User: What is the target?

Advisor: It is a Bacteroidota protein containing a C-type lysozyme inhibitor domain.

User: Where does an 88-residue minibinder sit on it, given these sequences?

Target: MKKTLFSTLFFAISTISLAQMVGNDKTKHGCITSAGYTYSFIKKDCIKVFEQEIKLLSVKDETSFQKQTCIIFSKNNKKAEVFLDSIEGTVLTRTGKKGNYTWKNGDITVGKNTGYYIKKGDNIIYSQ

Starting binder: DKLKEEVLEEFKEESKEFLKKYLPEIKKSKNPEIKKLYFELRIAYNDFYYSLKSSKEEYSKEELEKEKEKQIQILKEKQEKIIEKLKQ

Modelled complex:
């Protein structure tokens, strides 16, 4: 099937032409949102949120299975990044002590109990 | 693109009967393995949905139908695991 690149990881190694195939709906970061790309500050690159290792789903199911984000951690674990829109990640800064870390930026909080969760204010909006 | 949308809608319909029948019991369950299996089922749906929706590749109708059938089988296998655990 020609689409062996359909869901494959070779997609990321593709030529520059793949990054330019989408009809001029690039963001300010040069990411083509109609091809599923969002900018990650931690990765310093356009990424596909649904391909990332740590996956979370919205707790509010207005459209069933579809609303998904991820968490990307910096190598030293002091930053976390989540994706709450299609343009760019939101980077959060770690707080707390070992064994009880959370990551925060404004009213957005990432934490972990059995699995990861994302809060906006006091409300969990994504979880595992 | 019209063909992709038709495939995605048919794929979406395959989940509706399972959810109608089992979602109340899944939500009620305190078994962490059932919660994990349900999360994985939703991720599998999202993997196909977003991969196809974001793809700029051109596919024949035959290619799309074959991939849809493969993904529906994957969903059904995950659904059966949940059903089996609910009976325990």
């Amino acid at each position: 099937m020609k689409k062996t690149l359909f869901s494959t990881l070779f997609f990321a190694i593709s030529t520059i032409s793949l990054a330019q195939m989408v009809g001029n709906d690039k963001t300010k970061h040069g990411c083509i949102t109609s091809a599923g790309y969002t900018y990650s500050f931690i990765k310093k690159d356009c990424i596909k949120v649904f391909e990332q290792e740590i996956k979370l789903l919205s707790v509010k199911d207005e459209t069933s299975f579809q609303k998904q984000t991820c968490i990307i951690f910096s190598k030293n674990n002091k930053k976390a990044e989540v994706f709450l829109d299609s343009i760019e990640g939101t980077v959060l800064t770690r707080t707390g002590k070992k064994g009880n870390y959370t990551w925060k930026n404004g009213d957005i909080t990432v934490g972990k109990n059995t699995g990861y969760y994302i809060k906006k204010g006091d409300n969990i909006i994504y979880s595992q | 693109d019209k063909l992709k949308e038709e495939v995605l809608e048919e794929f979406k319909e395959e989940s509706k009967e399972f959810l109608k029948k089992y979602l109340p019991e899944i939500k009620k369950s305190k078994n962490p393995e059932i919660k994990k299996l349900y999360f994985e089922l939703r991720i599998a749906y999202n993997d196909f949905y977003y991969s196809l929706k974001s793809s700029k590749e051109e596919y024949s109708k035959e290619e799309l139908e074959k991939e849809k059938e493969k993904q529906i089988q994957i969903l059904k296998e995950k659904q059966e695991k949940i059903i089996e655990k609910l009976k325990q």

Advisor: Mainly through its second helix, the binder lies across target strand residues K55, L56, L57, Q68 and Q128, helical F50, and loop residues including S34, A35, F65 and Q66. All structures and effects on binding here come from computation, not experiment.

User: What does Y50A do to the binder?

Advisor: It brings a large predicted loss. Binder Y50 packs against target F50 and Q66 and hydrogen-bonds to the Q66 backbone. Alanine keeps none of this and the binder shifts, suggesting that the large ring helps seat the helix.

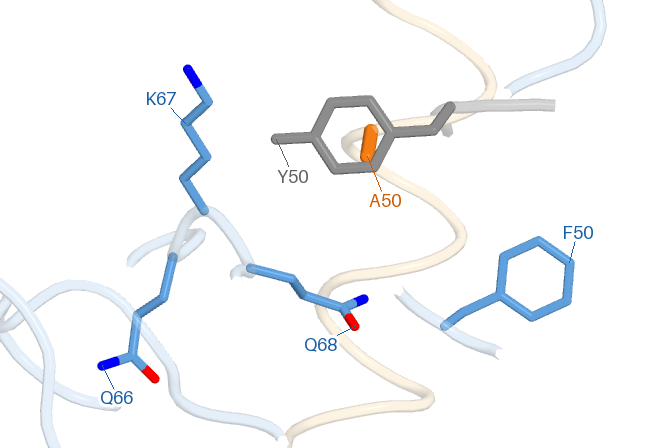
Y50A near target F50, Q66, K67 and Q68, with the old side chain gray, the new one orange and target residues blue. The close-ups each come from a single predicted structure, whose polar contacts are dashed; the text follows the consensus of the predictions, so the two can differ.

User: And F39Q?

Advisor: It is computed to be strongly unfavorable. Binder F39 rests against target K55, L56, L57 and Q128, whereas the mutant has no reliably predicted placement. Polar glutamine is probably a poor cover for this partly nonpolar surface.

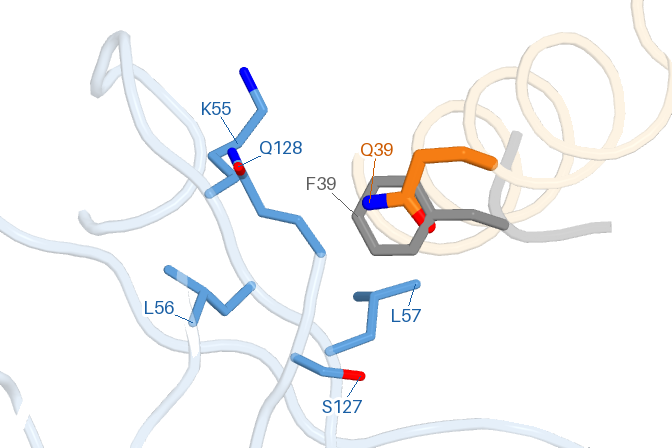
F39Q beside target K55, L56, L57 and Q128.

User: What about S15D, D47Q and E63A together?

Advisor: They are predicted to impair binding greatly. Binder position 15 trades packing on target F65 for a glancing contact with S64, and binder Y45 also leaves F65. Q47 packs more fully on target F50, while position 63 stays off the interface. Uncovering F65 may matter, but no single substitution can be blamed.

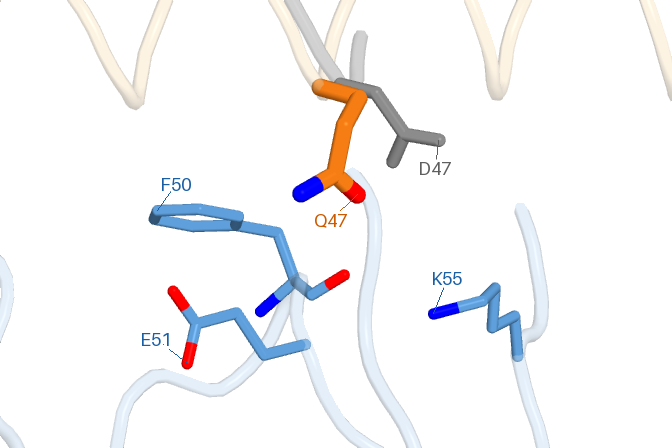
D47Q with target F50, E51 and K55.

User: How does S54T fare?

Advisor: It is a predicted gain and becomes the current lead. Binder S54 packs on target A35, and threonine also reaches G36. Its extra methyl group plausibly fits against these small loop residues. The pose adjusts too, so some contacts differ from the starting ones.

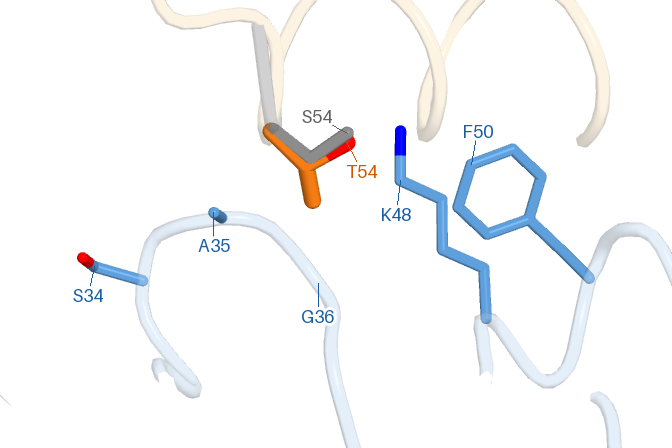
S54T by target S34, A35 and G36.

User: What happens with N46S?

Advisor: It is expected to hurt. In the current lead, binder N46 hydrogen-bonds to target Q68 and the Q66 backbone. Serine keeps only the Q68 bond, probably being too short to span both. A new salt bridge from binder D47 to target K55 does not offset the loss.

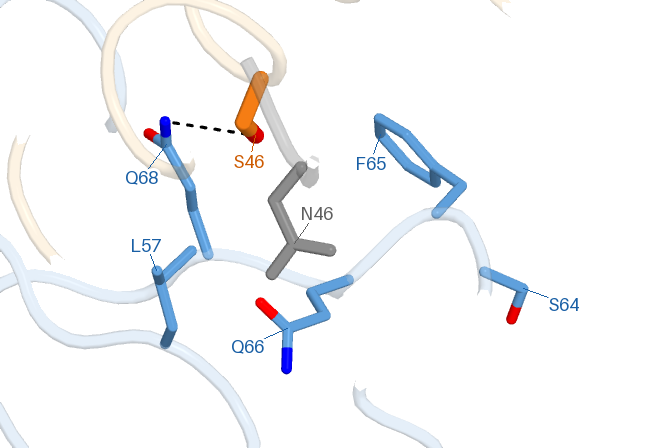
N46S among target L57, F65, Q66 and Q68.

User: And K12S?

Advisor: The prediction is essentially unchanged, and the current lead stays. Neither side chain at this first-helix position holds a target contact, though binder N46 now packs on target F65.

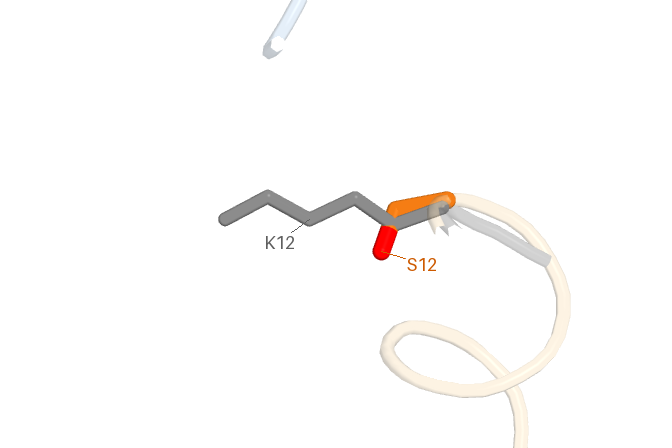
K12S, with the old binder overlaid on the new pose and no target residue near enough to draw.

User: What do L23I, F39V and I43L do?

Advisor: The mutant is far inferior by the score. Binder V39 loses phenylalanine's packing on target L57 and Q128, and L43 keeps target L57 but gives up K55. Position 23 stays off the interface. Valine may be too small for the strand surface, although its effect is not isolated.

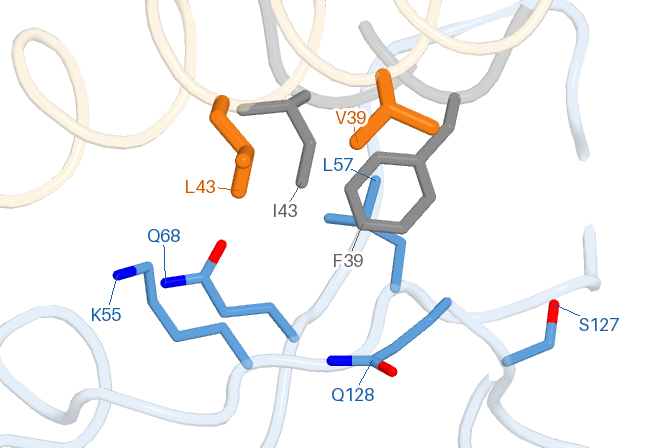
F39V and I43L facing target K55, L57 and Q128.

User: What about Y49L?

Advisor: It is computed to be unfavorable. Binder Y49 packs against target F65, and leucine makes no lasting contact. The longer aromatic side chain seems better able to meet that ring.

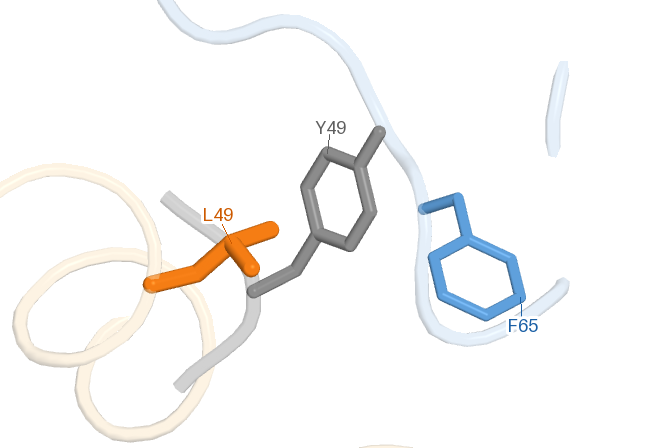
Y49L next to target F65.

User: How do Y50W, T54D and K56P fare?

Advisor: Together they give a large predicted loss. Binder W50 leaves target F50 for K67, Q68 and the Q66 backbone. D54 keeps target G36 but loses A35, and P56 drops lysine's contacts with target S34 and A35. Binder N46 also loses its bond to target Q68. With so much rearranged, the causes cannot be separated.

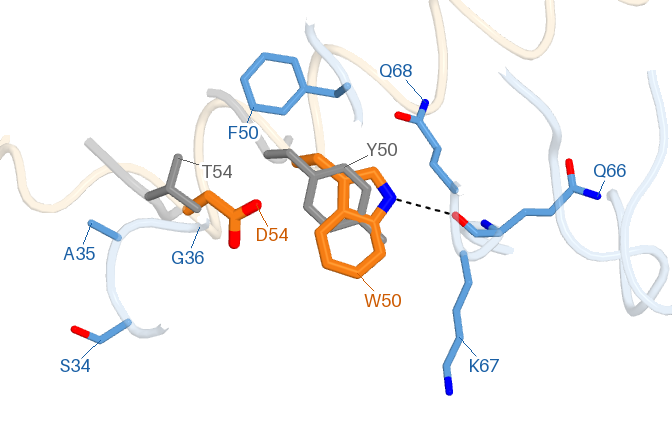
Y50W and T54D with target A35, G36, F50, Q66, K67 and Q68.

User: And Y38W, K56E and Q79R?

Advisor: They are predicted to improve binding, and all three carry forward into the current lead. Binder position 56 keeps its packing on target A35 but loses its hydrogen bond and packing with S34. Positions 38 and 79 have no stable target contact before or after. The contacts do not explain the gain, and no substitution can take sole credit.

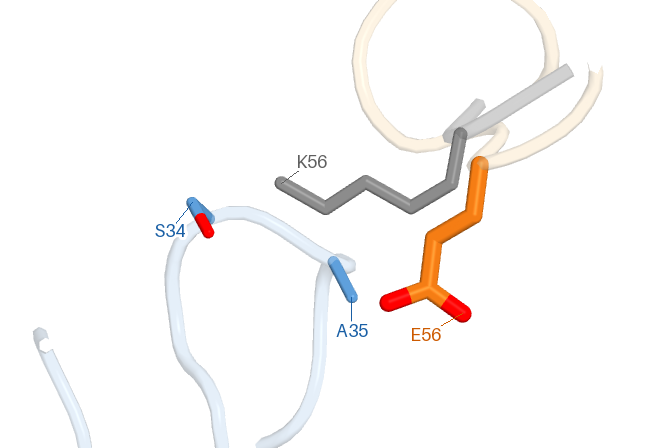
K56E beside target S34 and A35.

User: What does F11I do?

Advisor: It is expected to hurt. Neither side chain at binder position 11 holds a target contact, but the pose moves: binder N46 loses target Q68, while binder D47 pairs with target K55. The effect may be indirect, through packing between the binder's helices.

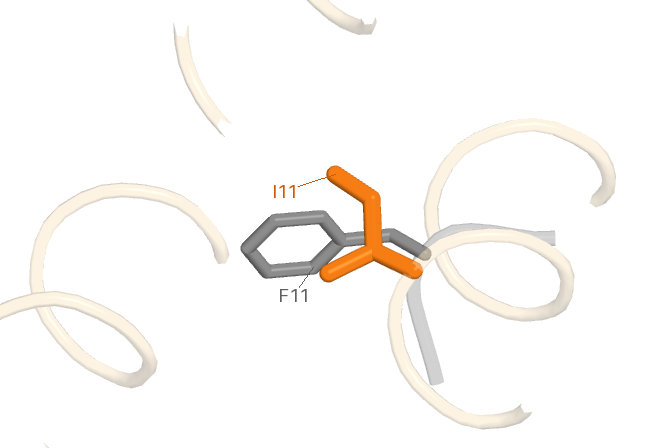
F11I, with the old binder overlaid on the new pose and no target residue within drawing range.

User: What about Y50E?

Advisor: It is strongly unfavorable in the computation. Binder E50 still packs on target F50, but binder T54 loses target G36 and binder E56 loses target A35. Merely reaching F50 seems insufficient, and a flexible, charged side chain probably seats the helix less well than tyrosine.

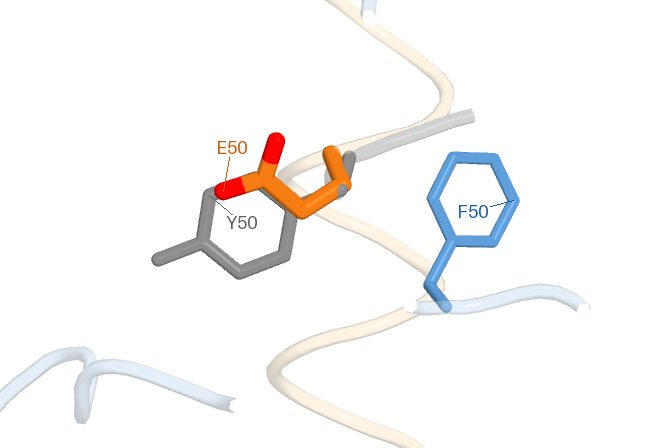
Y50E by target F50, with the old binder overlaid on the new pose.

User: And F11I combined with N31D and I34V?

Advisor: This is a predicted loss. None of these binder positions has a persistent target contact. As with F11I alone, binder N46 loses target Q68, so F11I may account for the result. New salt bridges from binder K27 and R42 to target E62, and from binder D47 to target K55, do not compensate.

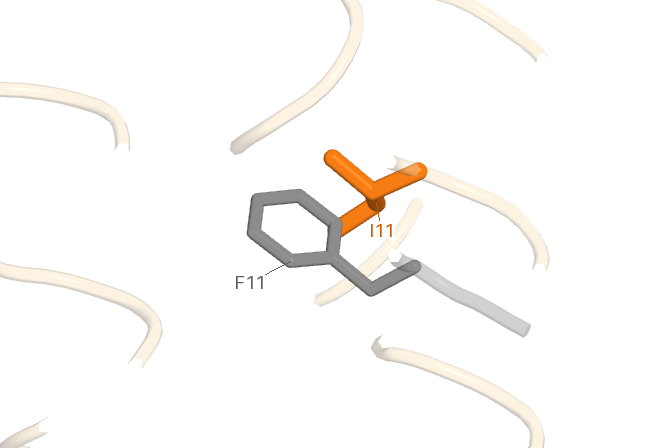
F11I, with no target residue close enough to show.

User: What happens with R42L, D47K and T54V?

Advisor: They are predicted to impair binding severely, leaving the binder's placement uncertain. In the current lead, binder R42 packs on target L57 and hydrogen-bonds to Q66, D47 grazes target F50, and T54 sits on target A35 and G36. Leucine cannot form arginine's bond, and lysine might repel target K55, but neither explanation is tested separately.

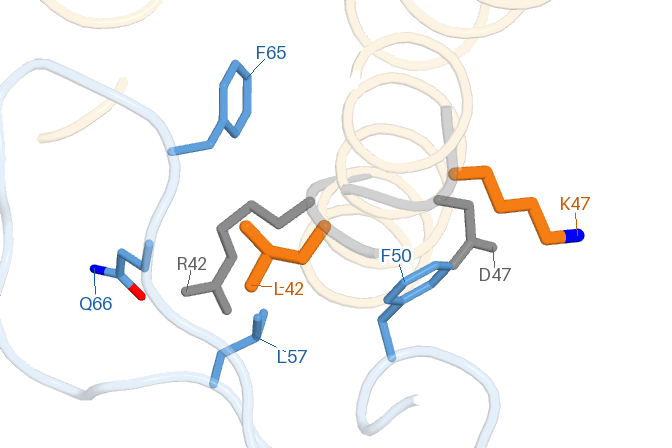
R42L and D47K near target F50, L57, F65 and Q66, with the mutant overlaid on the earlier pose.

User: How does S51G fare?

Advisor: It is computed to be neutral and is not kept. Binder position 51 only brushes target F50 either way, so its side chain appears to contribute little.

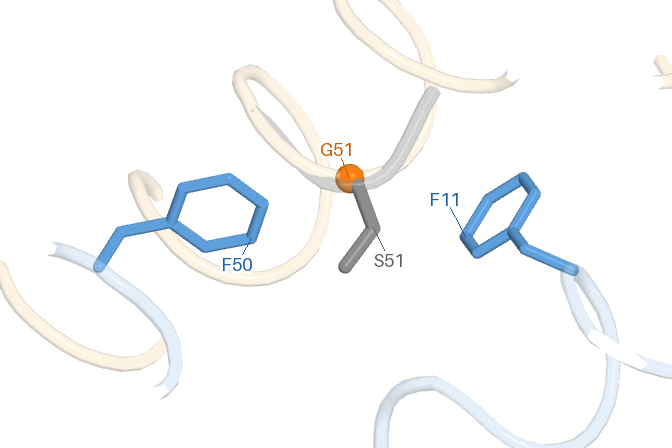
S51G near target F11 and F50, with the old binder overlaid on the new pose.

User: What about S15M, I43L and Y50K?

Advisor: The mutant is much inferior by the score. Binder M15 stays clear of the target, L43 keeps target K55 and L57, and K50 moves from target F50 to F65. Binder Y45, N46 and T54 lose target F65, Q68 and A35, respectively. Replacing tyrosine is the likeliest cause, given the other results at position 50, though it is not isolated here.

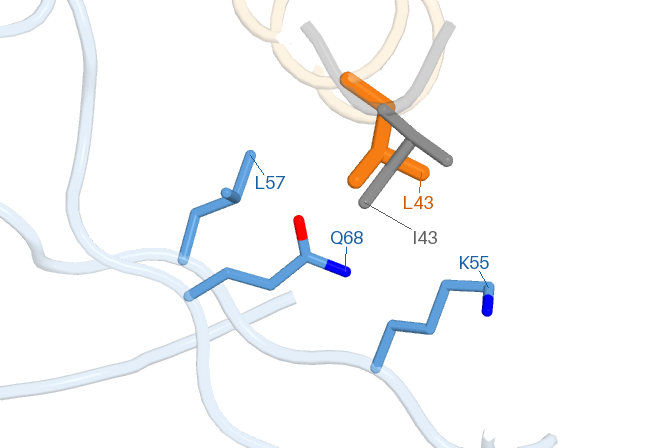
I43L against target K55, L57 and Q68.

User: And L23T, F39Y and D47P?

Advisor: They are expected to hurt considerably. Binder Y39 keeps target Q128 and hydrogen-bonds to the K55 backbone, but stops packing on K55, L56 and L57. T23 comes just within reach of target E62, and P47 loses a light contact with target F50. The added hydroxyl may displace the ring, and proline may distort the helix, so the cause is ambiguous.

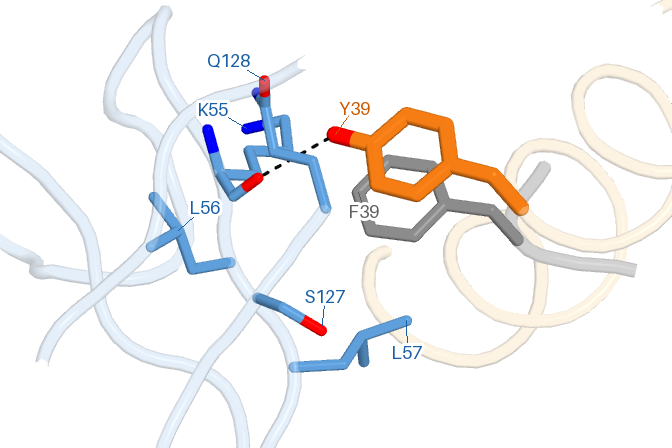
F39Y with target K55, L56, L57 and Q128.

User: What does E17K do?

Advisor: It makes no appreciable predicted difference and is not kept. Binder position 17 has no stable target contact with either charge.

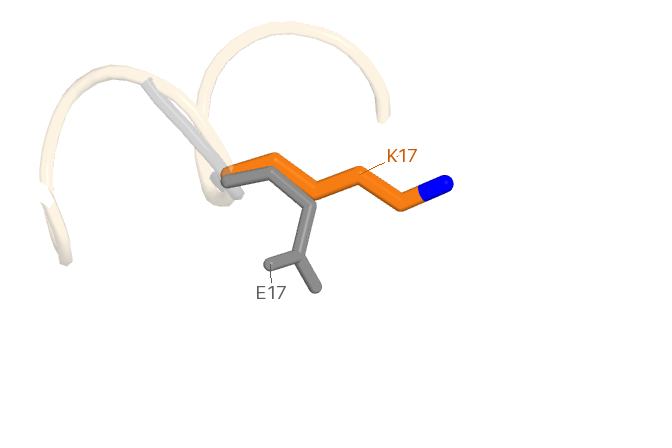
E17K, with the old binder overlaid on the new pose and no target residue near enough to draw.

User: Which design is best overall?

Advisor: The one carrying Y38W, S54T, K56E and Q79R is superior to the start by the score, and its interface is confidently predicted.

Final binder: DKLKEEVLEEFKEESKEFLKKYLPEIKKSKNPEIKKLWFELRIAYNDFYYSLKTSEEEYSKEELEKEKEKQIQILKEKREKIIEKLKQ

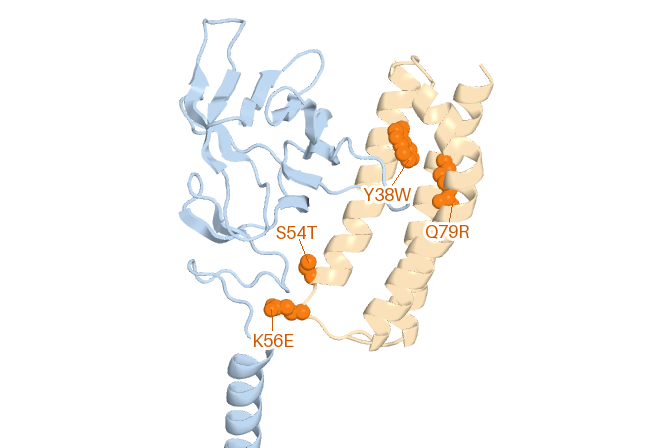
The final complex, with the target pale blue, the binder pale orange and side chains that differ from the start as orange spheres.

User: What does this target want from a binder?

Advisor: The predictions favor a helix with phenylalanine at 39 and isoleucine at 43 covering the target's K55 to L57 strand, and tyrosines at 45 and 50 against target F65 and F50, respectively. They favor hydrogen bonds from binder R42 to target Q66, and from binder N46 to target Q68 and the Q66 backbone. Threonine at binder 54 suits target A35 and G36, with binder E56 alongside A35. The evidence is most direct for positions 39, 46, 50 and 54.

They disfavor glutamine at binder 39, a small or acidic residue at 50, and a shorter side chain at 46. Binder Y49 and F11 are also worth keeping, although neither holds a steady contact in the final model. Positions 12, 17 and 51 tolerate the substitutions tried, while new salt bridges do not rescue mutants that lose the central packing or hydrogen bonds.